# Designing a minibinder for 7,8-dihydroneopterin aldolase

The target is bacterial 7,8-dihydroneopterin aldolase.

Target sequence: MILRIENIRLRTIVGIYEWEKENKQDVVINVELEFDGNKAAKSDNIEDSVNYKTINKEIIEHIENGKFDLIEKIAGDVLDIILKHDKVQKAAVKVDKPGALRFTDSVSVQLGREK

Starting binder sequence: QRPLSEREEGEVENLVNPYRFRSRAIRDPGYSEEQRERYREDIRNIIEYLKRKGMLEHFQDLLRSQ

Co-folded model of the target and the binder:
């Protein structure tokens, strides 16, 4: 079963230039995770599913309070957060930095891993 | 006006796209008022940073040349 958390819009310190180290900028985080949802689909019991509210809260708290040079580091940290949840089998994270490049909507990286 | 070091030129150039993006976004009704207000604050902080570093005139020249 695939669970998605779409367009988590956060502000954090990200970038290597002096102004970027002093001022928060937007990042947009997209999460996809894979888990065995068959038991939860039958039982209607939250204990049989992945707690996506907890995952979202953990991502927000870590990223908003962090300082990052690279969006790759953000992607790696978010991926680590997701994969610490025992029921998660696979995950992918995409991190966008809007307005970073001329004539583009965004620059982004995507990182995936399975247990 | 003083010449900038290579490092300072890189710092000024890096701010062009962040500044232009936000300047366009504050006039775009597709953004919420809360988002536009955050972008106005970012623009003020960019300008104050450039003033503090003595780089504002170089930045303004760069904006005009692009």
């Amino acid at each position: 079963m695939i669970l998605r958390i779409e367009n988590i819009r956060l502000r954090t310190i990200v970038g290597i230039y002096e102004w970027e180290k002093e001022n928060k900028q937007d990042v947009v985080i997209n999460v996809e995770l894979e888990f065995d949802g068959n038991k939860a689909a039958k039982s209607d019991n939250i204990e049989d599913s992945v707690n996506y509210k907890t995952i979202n809260k953990e991502i927000i708290e870590h990223i908003e309070n962090g300082k990052f040079d690279l969006i790759e580091k953000i992607a790696g940290d978010v991926l680590d957060i997701i994969l610490k949840h025992d029921k998660v089998q696979k995950a992918a994270v995409k991190v966008d930095k809007p307005g970073a490049l001329r004539f583009t909507d965004s620059v982004s990286v995507q990182l995936g891993r399975e247990k | 006006q003083r010449p900038l070091s290579e490092r300072e030129e890189g710092e000024v150039e890096n701010l062009v796209n962040p500044y232009r993006f936000r300047s366009r976004a504050i006039r775009d009704p597709g953004y919420s008022e809360e988002q536009r207000e955050r972008y106005r604050e970012d623009i003020r902080n960019i300008i104050e940073y450039l003033k503090r570093k003595g780089m504002l005139e170089h930045f303004q020249d760069l904006l005009r040349s692009q």

All structures and binding effects described here come from computation, not from experiment.

## Contacts along the binder's first two helices

Q: In the binder's first helix, F21 rests against the target's P98 and G99. What does the swap F21P do?

A: Predicted affinity decreases, and F21 stays. No reliable bound structure emerges for this variant. Proline removes the aromatic ring and tends to disrupt helices, and either effect could be responsible.

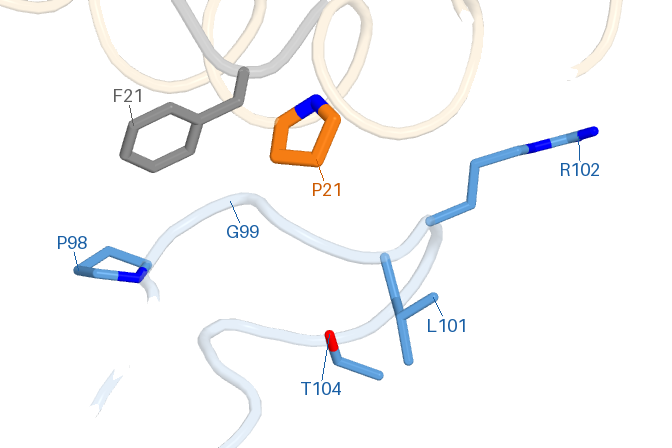
F21P near target P98, G99, L101 and R102, with the old side chain gray, the new one orange and target residues blue. Here and below, any dashes link polar atoms that lie close in one sampled model; the text goes by what most predictions agree on, which may be fewer bonds.

Q: Binder N14, in the same helix, touches the target's Y17. How does N14V fare?

A: The swap is predicted to be neutral and is not kept. Valine still touches Y17, and binder N17 gains a hydrogen bond to the backbone of target L101. The Y17 contact apparently does not require an amide.

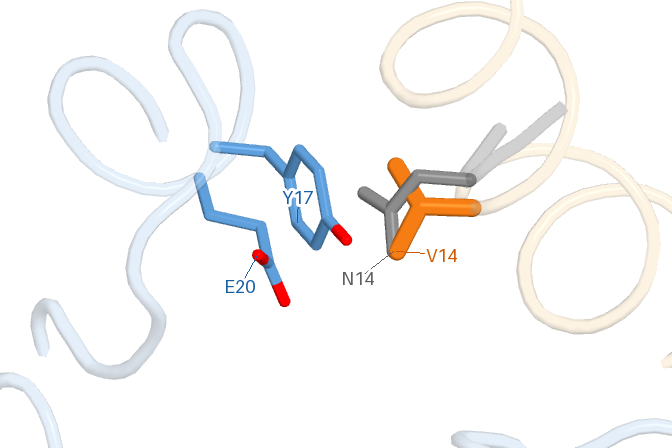
N14V beside target Y17 and E20.

Q: In the second helix, binder I46 lies against the target's W19. What happens with I46V?

A: This variant is a poorer predicted binder and is dropped. Its placement on the target is uncertain, so its contacts cannot be read. Valine is a carbon shorter and may not reach the tryptophan.

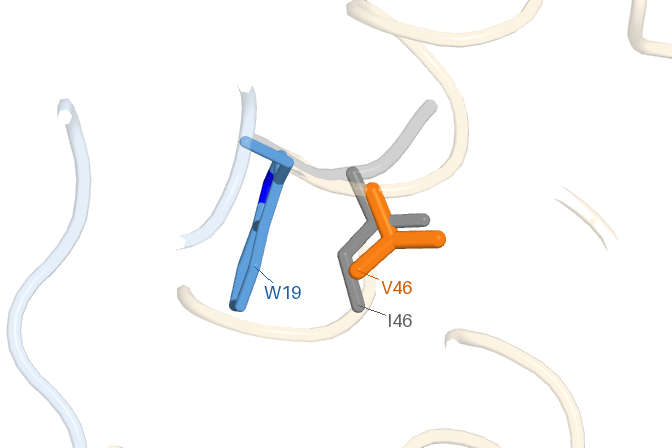
I46V beside target W19.

Q: Binder Y39, also in the second helix, touches the target's D26 and hydrogen bonds to it. What does Y39N do?

A: The modelled interaction gets much weaker, so Y39 stays. There is no dependable bound model to inspect. Asparagine can form hydrogen bonds, but it probably lacks the reach and surface of tyrosine.

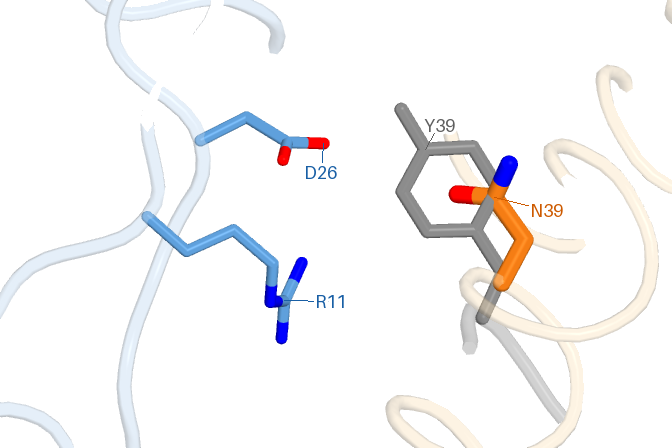
Y39N near target R11 and D26.

Q: Binder P18, in the first helix, only grazes the target's G99. What is the effect of P18Y?

A: Predicted affinity increases, and this variant becomes the working design. The tyrosine nestles among target W19, E20, Q25, G99 and A100, hydrogen bonding to E20, Q25 and K97. Binder R7 now engages target Y17 and the I16 backbone. Binder E11 gains a hydrogen bond to the target's W19 backbone while losing some contact with E18. The ring likely fills unused space, and removing proline may also help the helix.

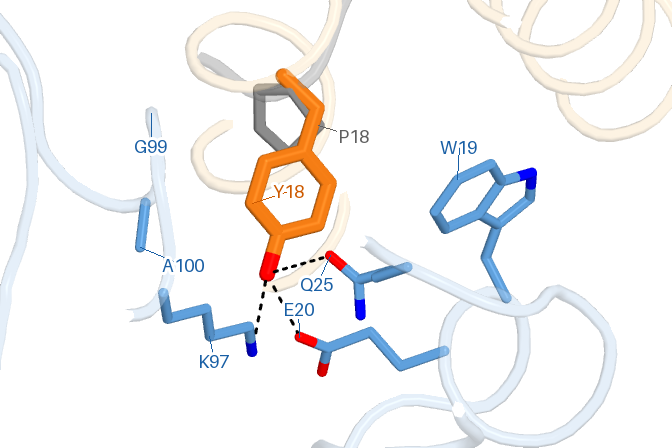
P18Y among target W19, E20, Q25, K97, G99 and A100.

Q: With Y18 in place, binder I46 still touches the target's W19. How does I46V fare in this setting?

A: It is again expected to be a weaker binder, and I46 stays. Valine makes no lasting target contact, which supports the idea that it is too short. Binder Y18 also loses target E20, and binder R7 slips off target Y17.

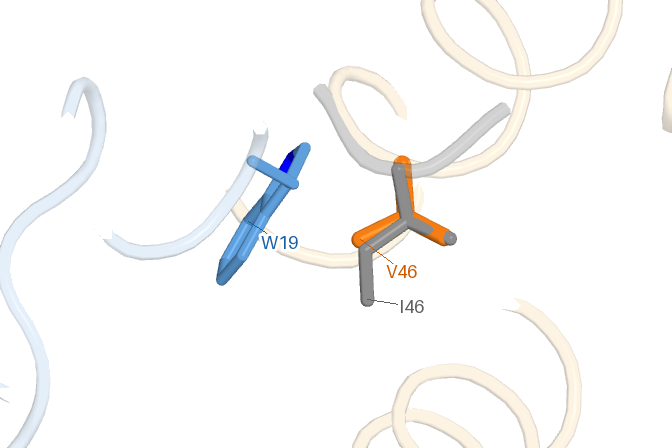
I46V next to target W19.

## Around target R102, Y17 and R11

Q: Binder R20, in the first helix, sits close to another positive side chain, the target's R102. What does R20L do?

A: The modelled interaction gets stronger, and L20 joins the working design. Leucine lies against R102, and binder Q66 gains a hydrogen bond to that arginine, although binder Y18 loses touch with target G99. Relief of charge repulsion is the likely reason.

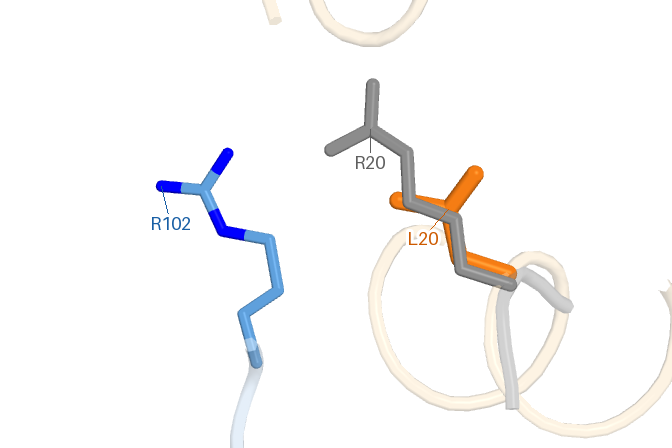
R20L beside target R102.

Q: In the first helix, binder E11 touches the target's Y17 and hydrogen bonds to the backbone of E18 and W19. What follows from E11V?

A: Predicted affinity decreases sharply, and the swap is discarded. Valine keeps the Y17 contact but has no side-chain group to make those hydrogen bonds. Binder R7 also lets go of target I16 and Y17, and binder L20 of target R102. The glutamate may anchor this part of the helix.

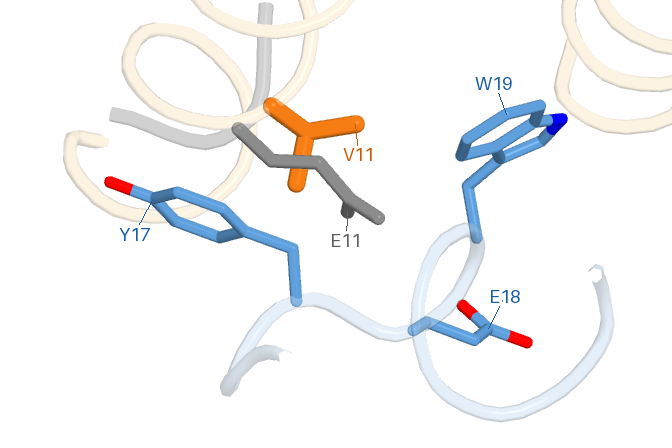
E11V near target Y17, E18 and W19.

Q: Binder N14 now touches target Y17 and hydrogen bonds to target E20, while second-helix R38 presses against the target's like-charged R11. What do N14T and R38I do together?

A: The pair is predicted to be beneficial, and both swaps enter the working design. T14 keeps the Y17 contact without the hydrogen bond, I38 touches R11, and binder Y39 settles against target D26. Removing another arginine–arginine repulsion is a plausible explanation, but neither swap is tested alone, so neither can take the credit.

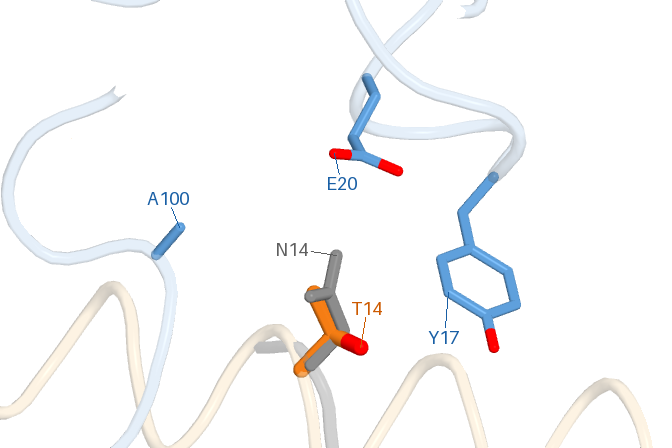
N14T near target Y17, E20 and A100.

## The W19 patch and the binder's outlying positions

Q: Binder Y49, in the second helix, lies against the target's E18 and W19. How does Y49M compare?

A: It is a poorer predicted binder and is set aside. Methionine touches both residues, and binder N17 picks up target L101 and the A100 backbone. However, binder E11 loses its hydrogen bond to the W19 backbone and sits near the like charge of E18. A flexible chain may support this patch less well than a flat ring.

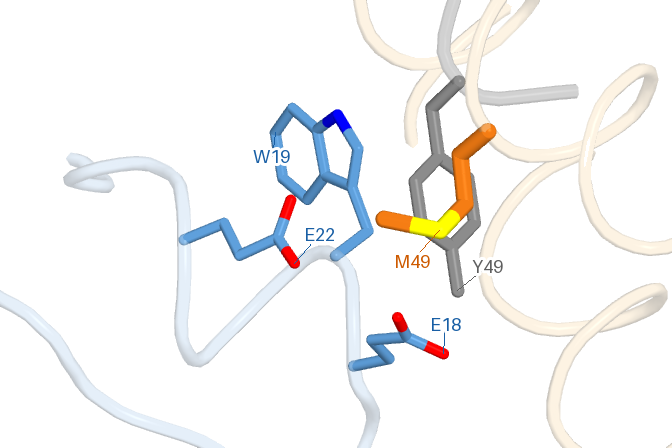
Y49M near target E18, W19 and E22.

Q: Neither binder P3, in a loop, nor D61, in the third helix, has a persistent target contact. What do P3V and D61S do together?

A: Predicted affinity is essentially unchanged, and neither swap is kept. Binder Q66 adds some contact with target R102, but the new residues themselves stay off the target, which probably explains the lack of effect.

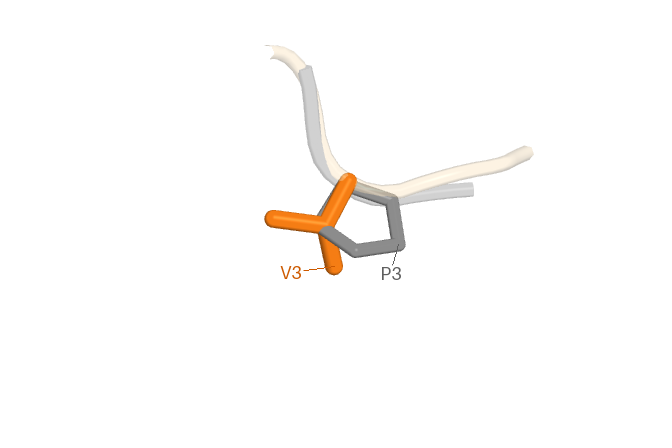
P3V, with no target residue close enough to be drawn.

Q: Binder G30 sits in a loop and has no regular contact with the target. What about G30R?

A: This swap is predicted to be neutral, so the working design stays as it is. Even the long arginine finds no stable partner on the target, so its charge seems to matter little here.

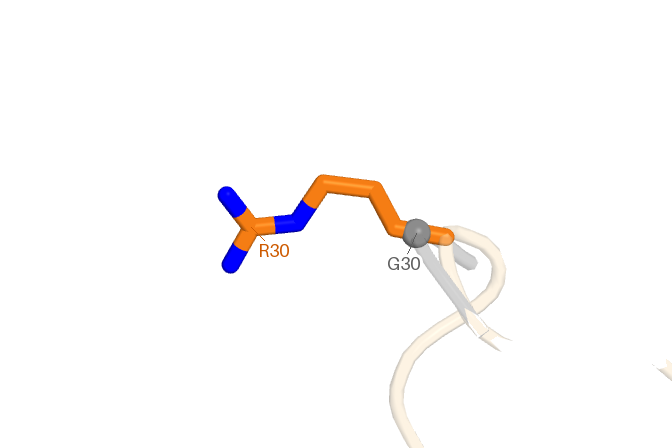
G30R, with no target residue near enough to show.

Q: Binder Y49 still covers the target's E18 and W19, in an acidic neighborhood. What does Y49K do?

A: The variant is expected to be a much weaker binder and is not kept. Lysine touches W19 and forms a salt bridge with target E22, but it loses E18, and binder R52 loses its own bridge to E22. As with methionine, binder E11 gives up its bond to the W19 backbone, despite some added contacts from binder N17 and D42. The new salt bridge seems merely to replace an old one, at the cost of the ring.

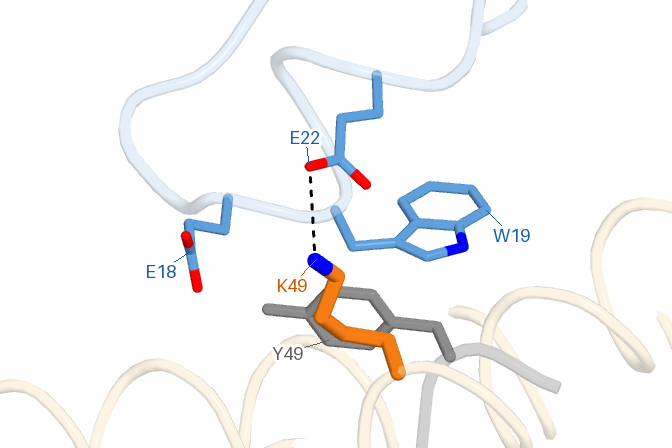
Y49K near target E18, W19 and E22.

Q: Binder E11 touches target Y17 and bonds to the E18 and W19 backbone, while second-helix Q35 just brushes target D26. What is the effect of E11A with Q35N?

A: The modelled interaction gets far weaker, and both swaps are dropped. Alanine retains only the Y17 contact, and N35 has no consistent partner. Binder N17 gains target A100 and L101, but binder R22 approaches the like-charged target R11. Given E11V, the lost backbone bonds are the likelier cause, though Q35N may contribute.

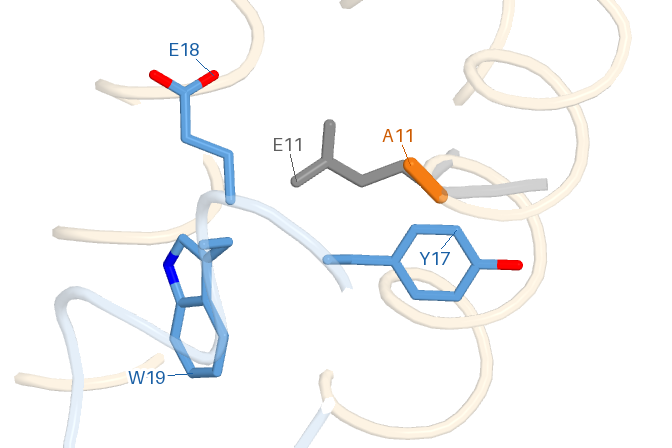
E11A near target Y17, E18 and W19.

Q: Binder I46 meets the target's W19 with a branched aliphatic side chain. How does I46Y fare?

A: Predicted affinity decreases greatly, so I46 remains. Tyrosine touches target W19 and N23, and binder E11 and T14 make new contacts with W19, but binder Y18 loses target E20 and K97. The bulky ring probably rearranges the fit around the tryptophan. Together with I46V, this suggests a narrow size preference.

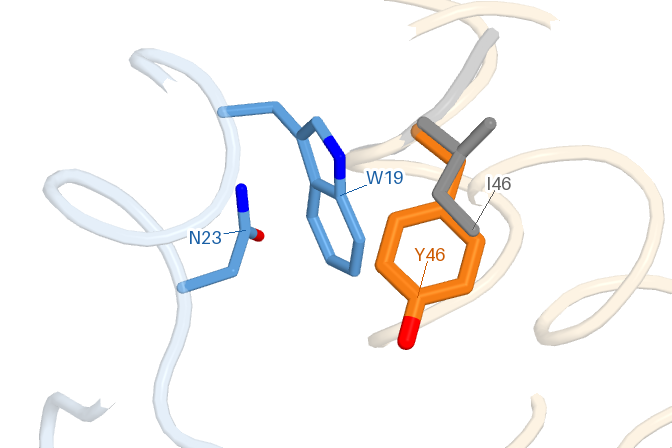
I46Y beside target W19 and N23.

Q: Binder L15 touches the target's W19 from the first helix. What happens with L15E?

A: The swap is predicted to be strongly deleterious and is left out. Glutamate still touches W19, so the contacts alone do not explain the result. One likely cost is placing a negative charge against a largely nonpolar ring, on an already acidic stretch of the target.

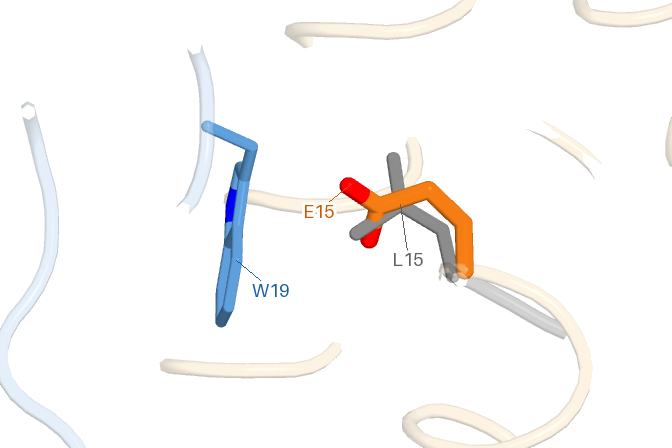
L15E beside target W19.

## The target's Y17–E20 stretch

Q: Binder E11 rests on target Y17 while bonding to the E18 and W19 backbone. What does E11D, which keeps the charge, do?

A: This variant is a far poorer predicted binder, and E11 stays. Aspartate touches Y17 but makes neither backbone bond, and it sits near the negative E18. Being one carbon shorter, it probably suffers the repulsion without reaching the backbone.

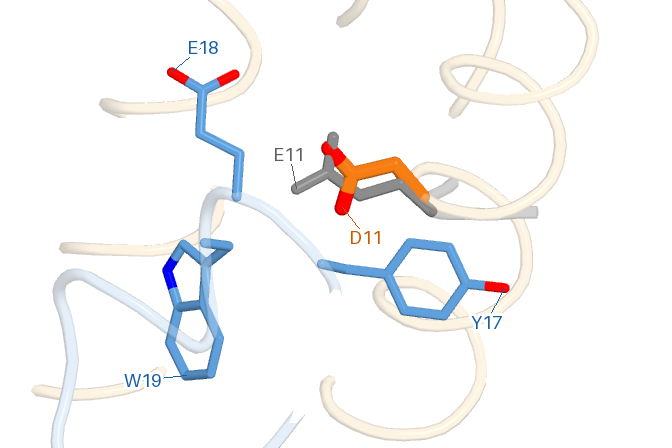
E11D near target Y17, E18 and W19.

Q: Binder E11 holds target Y17 and the E18 and W19 backbone, and binder Y49 lies against E18 and W19. What do E11Y and Y49F do together?

A: The modelled interaction gets much weaker, and neither swap is carried forward. Y11 touches all three target residues and preserves the backbone bonds, while F49 keeps the contacts of Y49. Elsewhere, binder R7 loses target I16 and Y17, and binder Y18 loses its hydrogen bond to target Q25. Crowding by Y11 or the missing hydroxyl at position 49 could be responsible. Either way, keeping the backbone bonds is not enough.

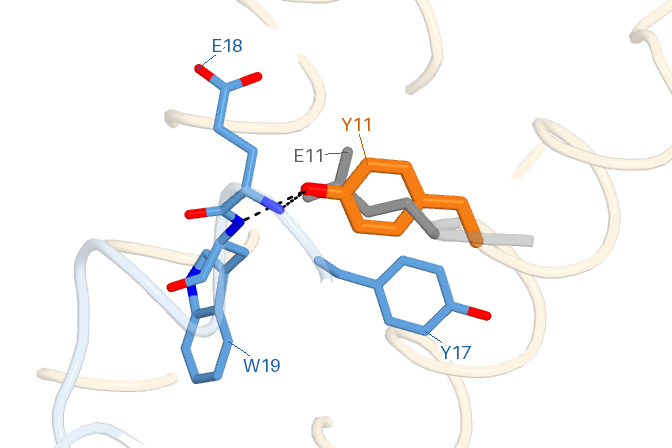
E11Y near target Y17, E18 and W19.

Q: Binder Y18 touches target W19, E20, Q25 and A100, and hydrogen bonds to E20, Q25 and K97. What does Y18F do?

A: Predicted affinity stays about the same, and the working design keeps Y18. Phenylalanine loses the hydrogen bonds and the A100 contact but still lies against W19, E20 and Q25. The ring therefore seems to matter more than the hydroxyl, whose bonds may only replace ones otherwise made with water.

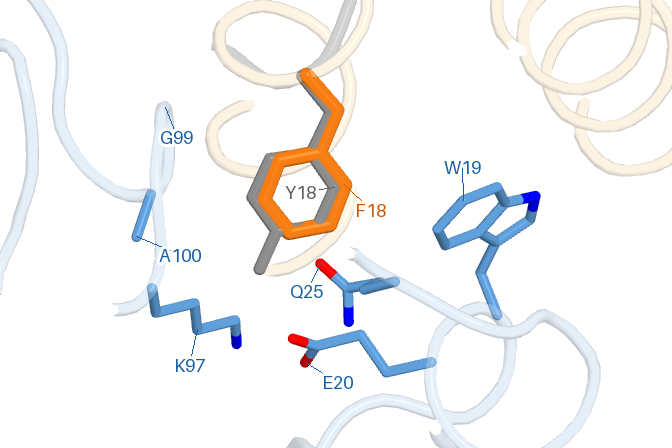
Y18F among target W19, E20, Q25, K97, G99 and A100.

## What this target wants from a binder

The best design carries N14T, P18Y, R20L and R38I. It is expected to be a much stronger binder than the starting design, and its interface is modelled with confidence.

Best binder sequence: QRPLSEREEGEVETLVNYYLFRSRAIRDPGYSEEQREIYREDIRNIIEYLKRKGMLEHFQDLLRSQ

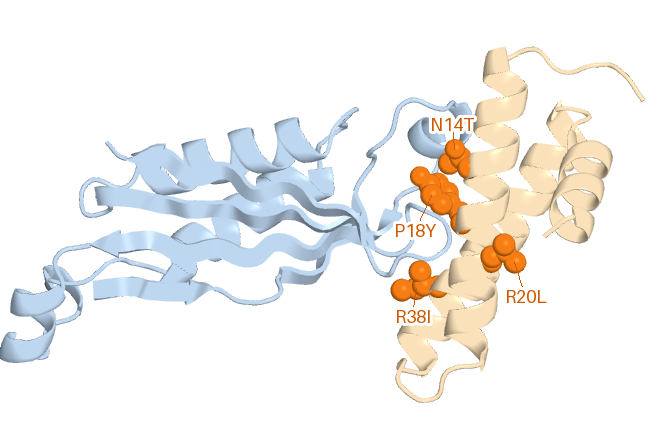
The whole final complex, with the target pale blue, the binder pale orange and side chains that differ from the start as orange spheres.

The predictions favor surrounding the target's W19 with well-fitted hydrophobic and aromatic side chains: leucine at binder position 15, isoleucine at 46, tyrosine at 49, and tyrosine or phenylalanine at 18. They also favor glutamate at binder position 11, which reaches the backbone of target E18 and W19. Binder F21 against target P98 and G99, and binder Y39 against target D26, look worth preserving.

Near the target's R102 and R11, the favored design has nonpolar residues in place of arginine at binder positions 20 and 38, although the swap at 38 is tested only alongside N14T. It also keeps salt bridges from binder D42, R52 and K53 to target R11, E22 and E18, respectively, though these binder residues are never varied. Position 14 appears tolerant, and the swaps tried at 3, 30 and 61 make little predicted difference.

The predictions argue against proline at binder position 21, shortening the side chains at 11 or 39, making 46 smaller or bulkier, putting a negative charge at 15, and trading the ring at 49 for a flexible chain. On this surface, a close fit appears to count for more than an extra hydrogen bond or salt bridge.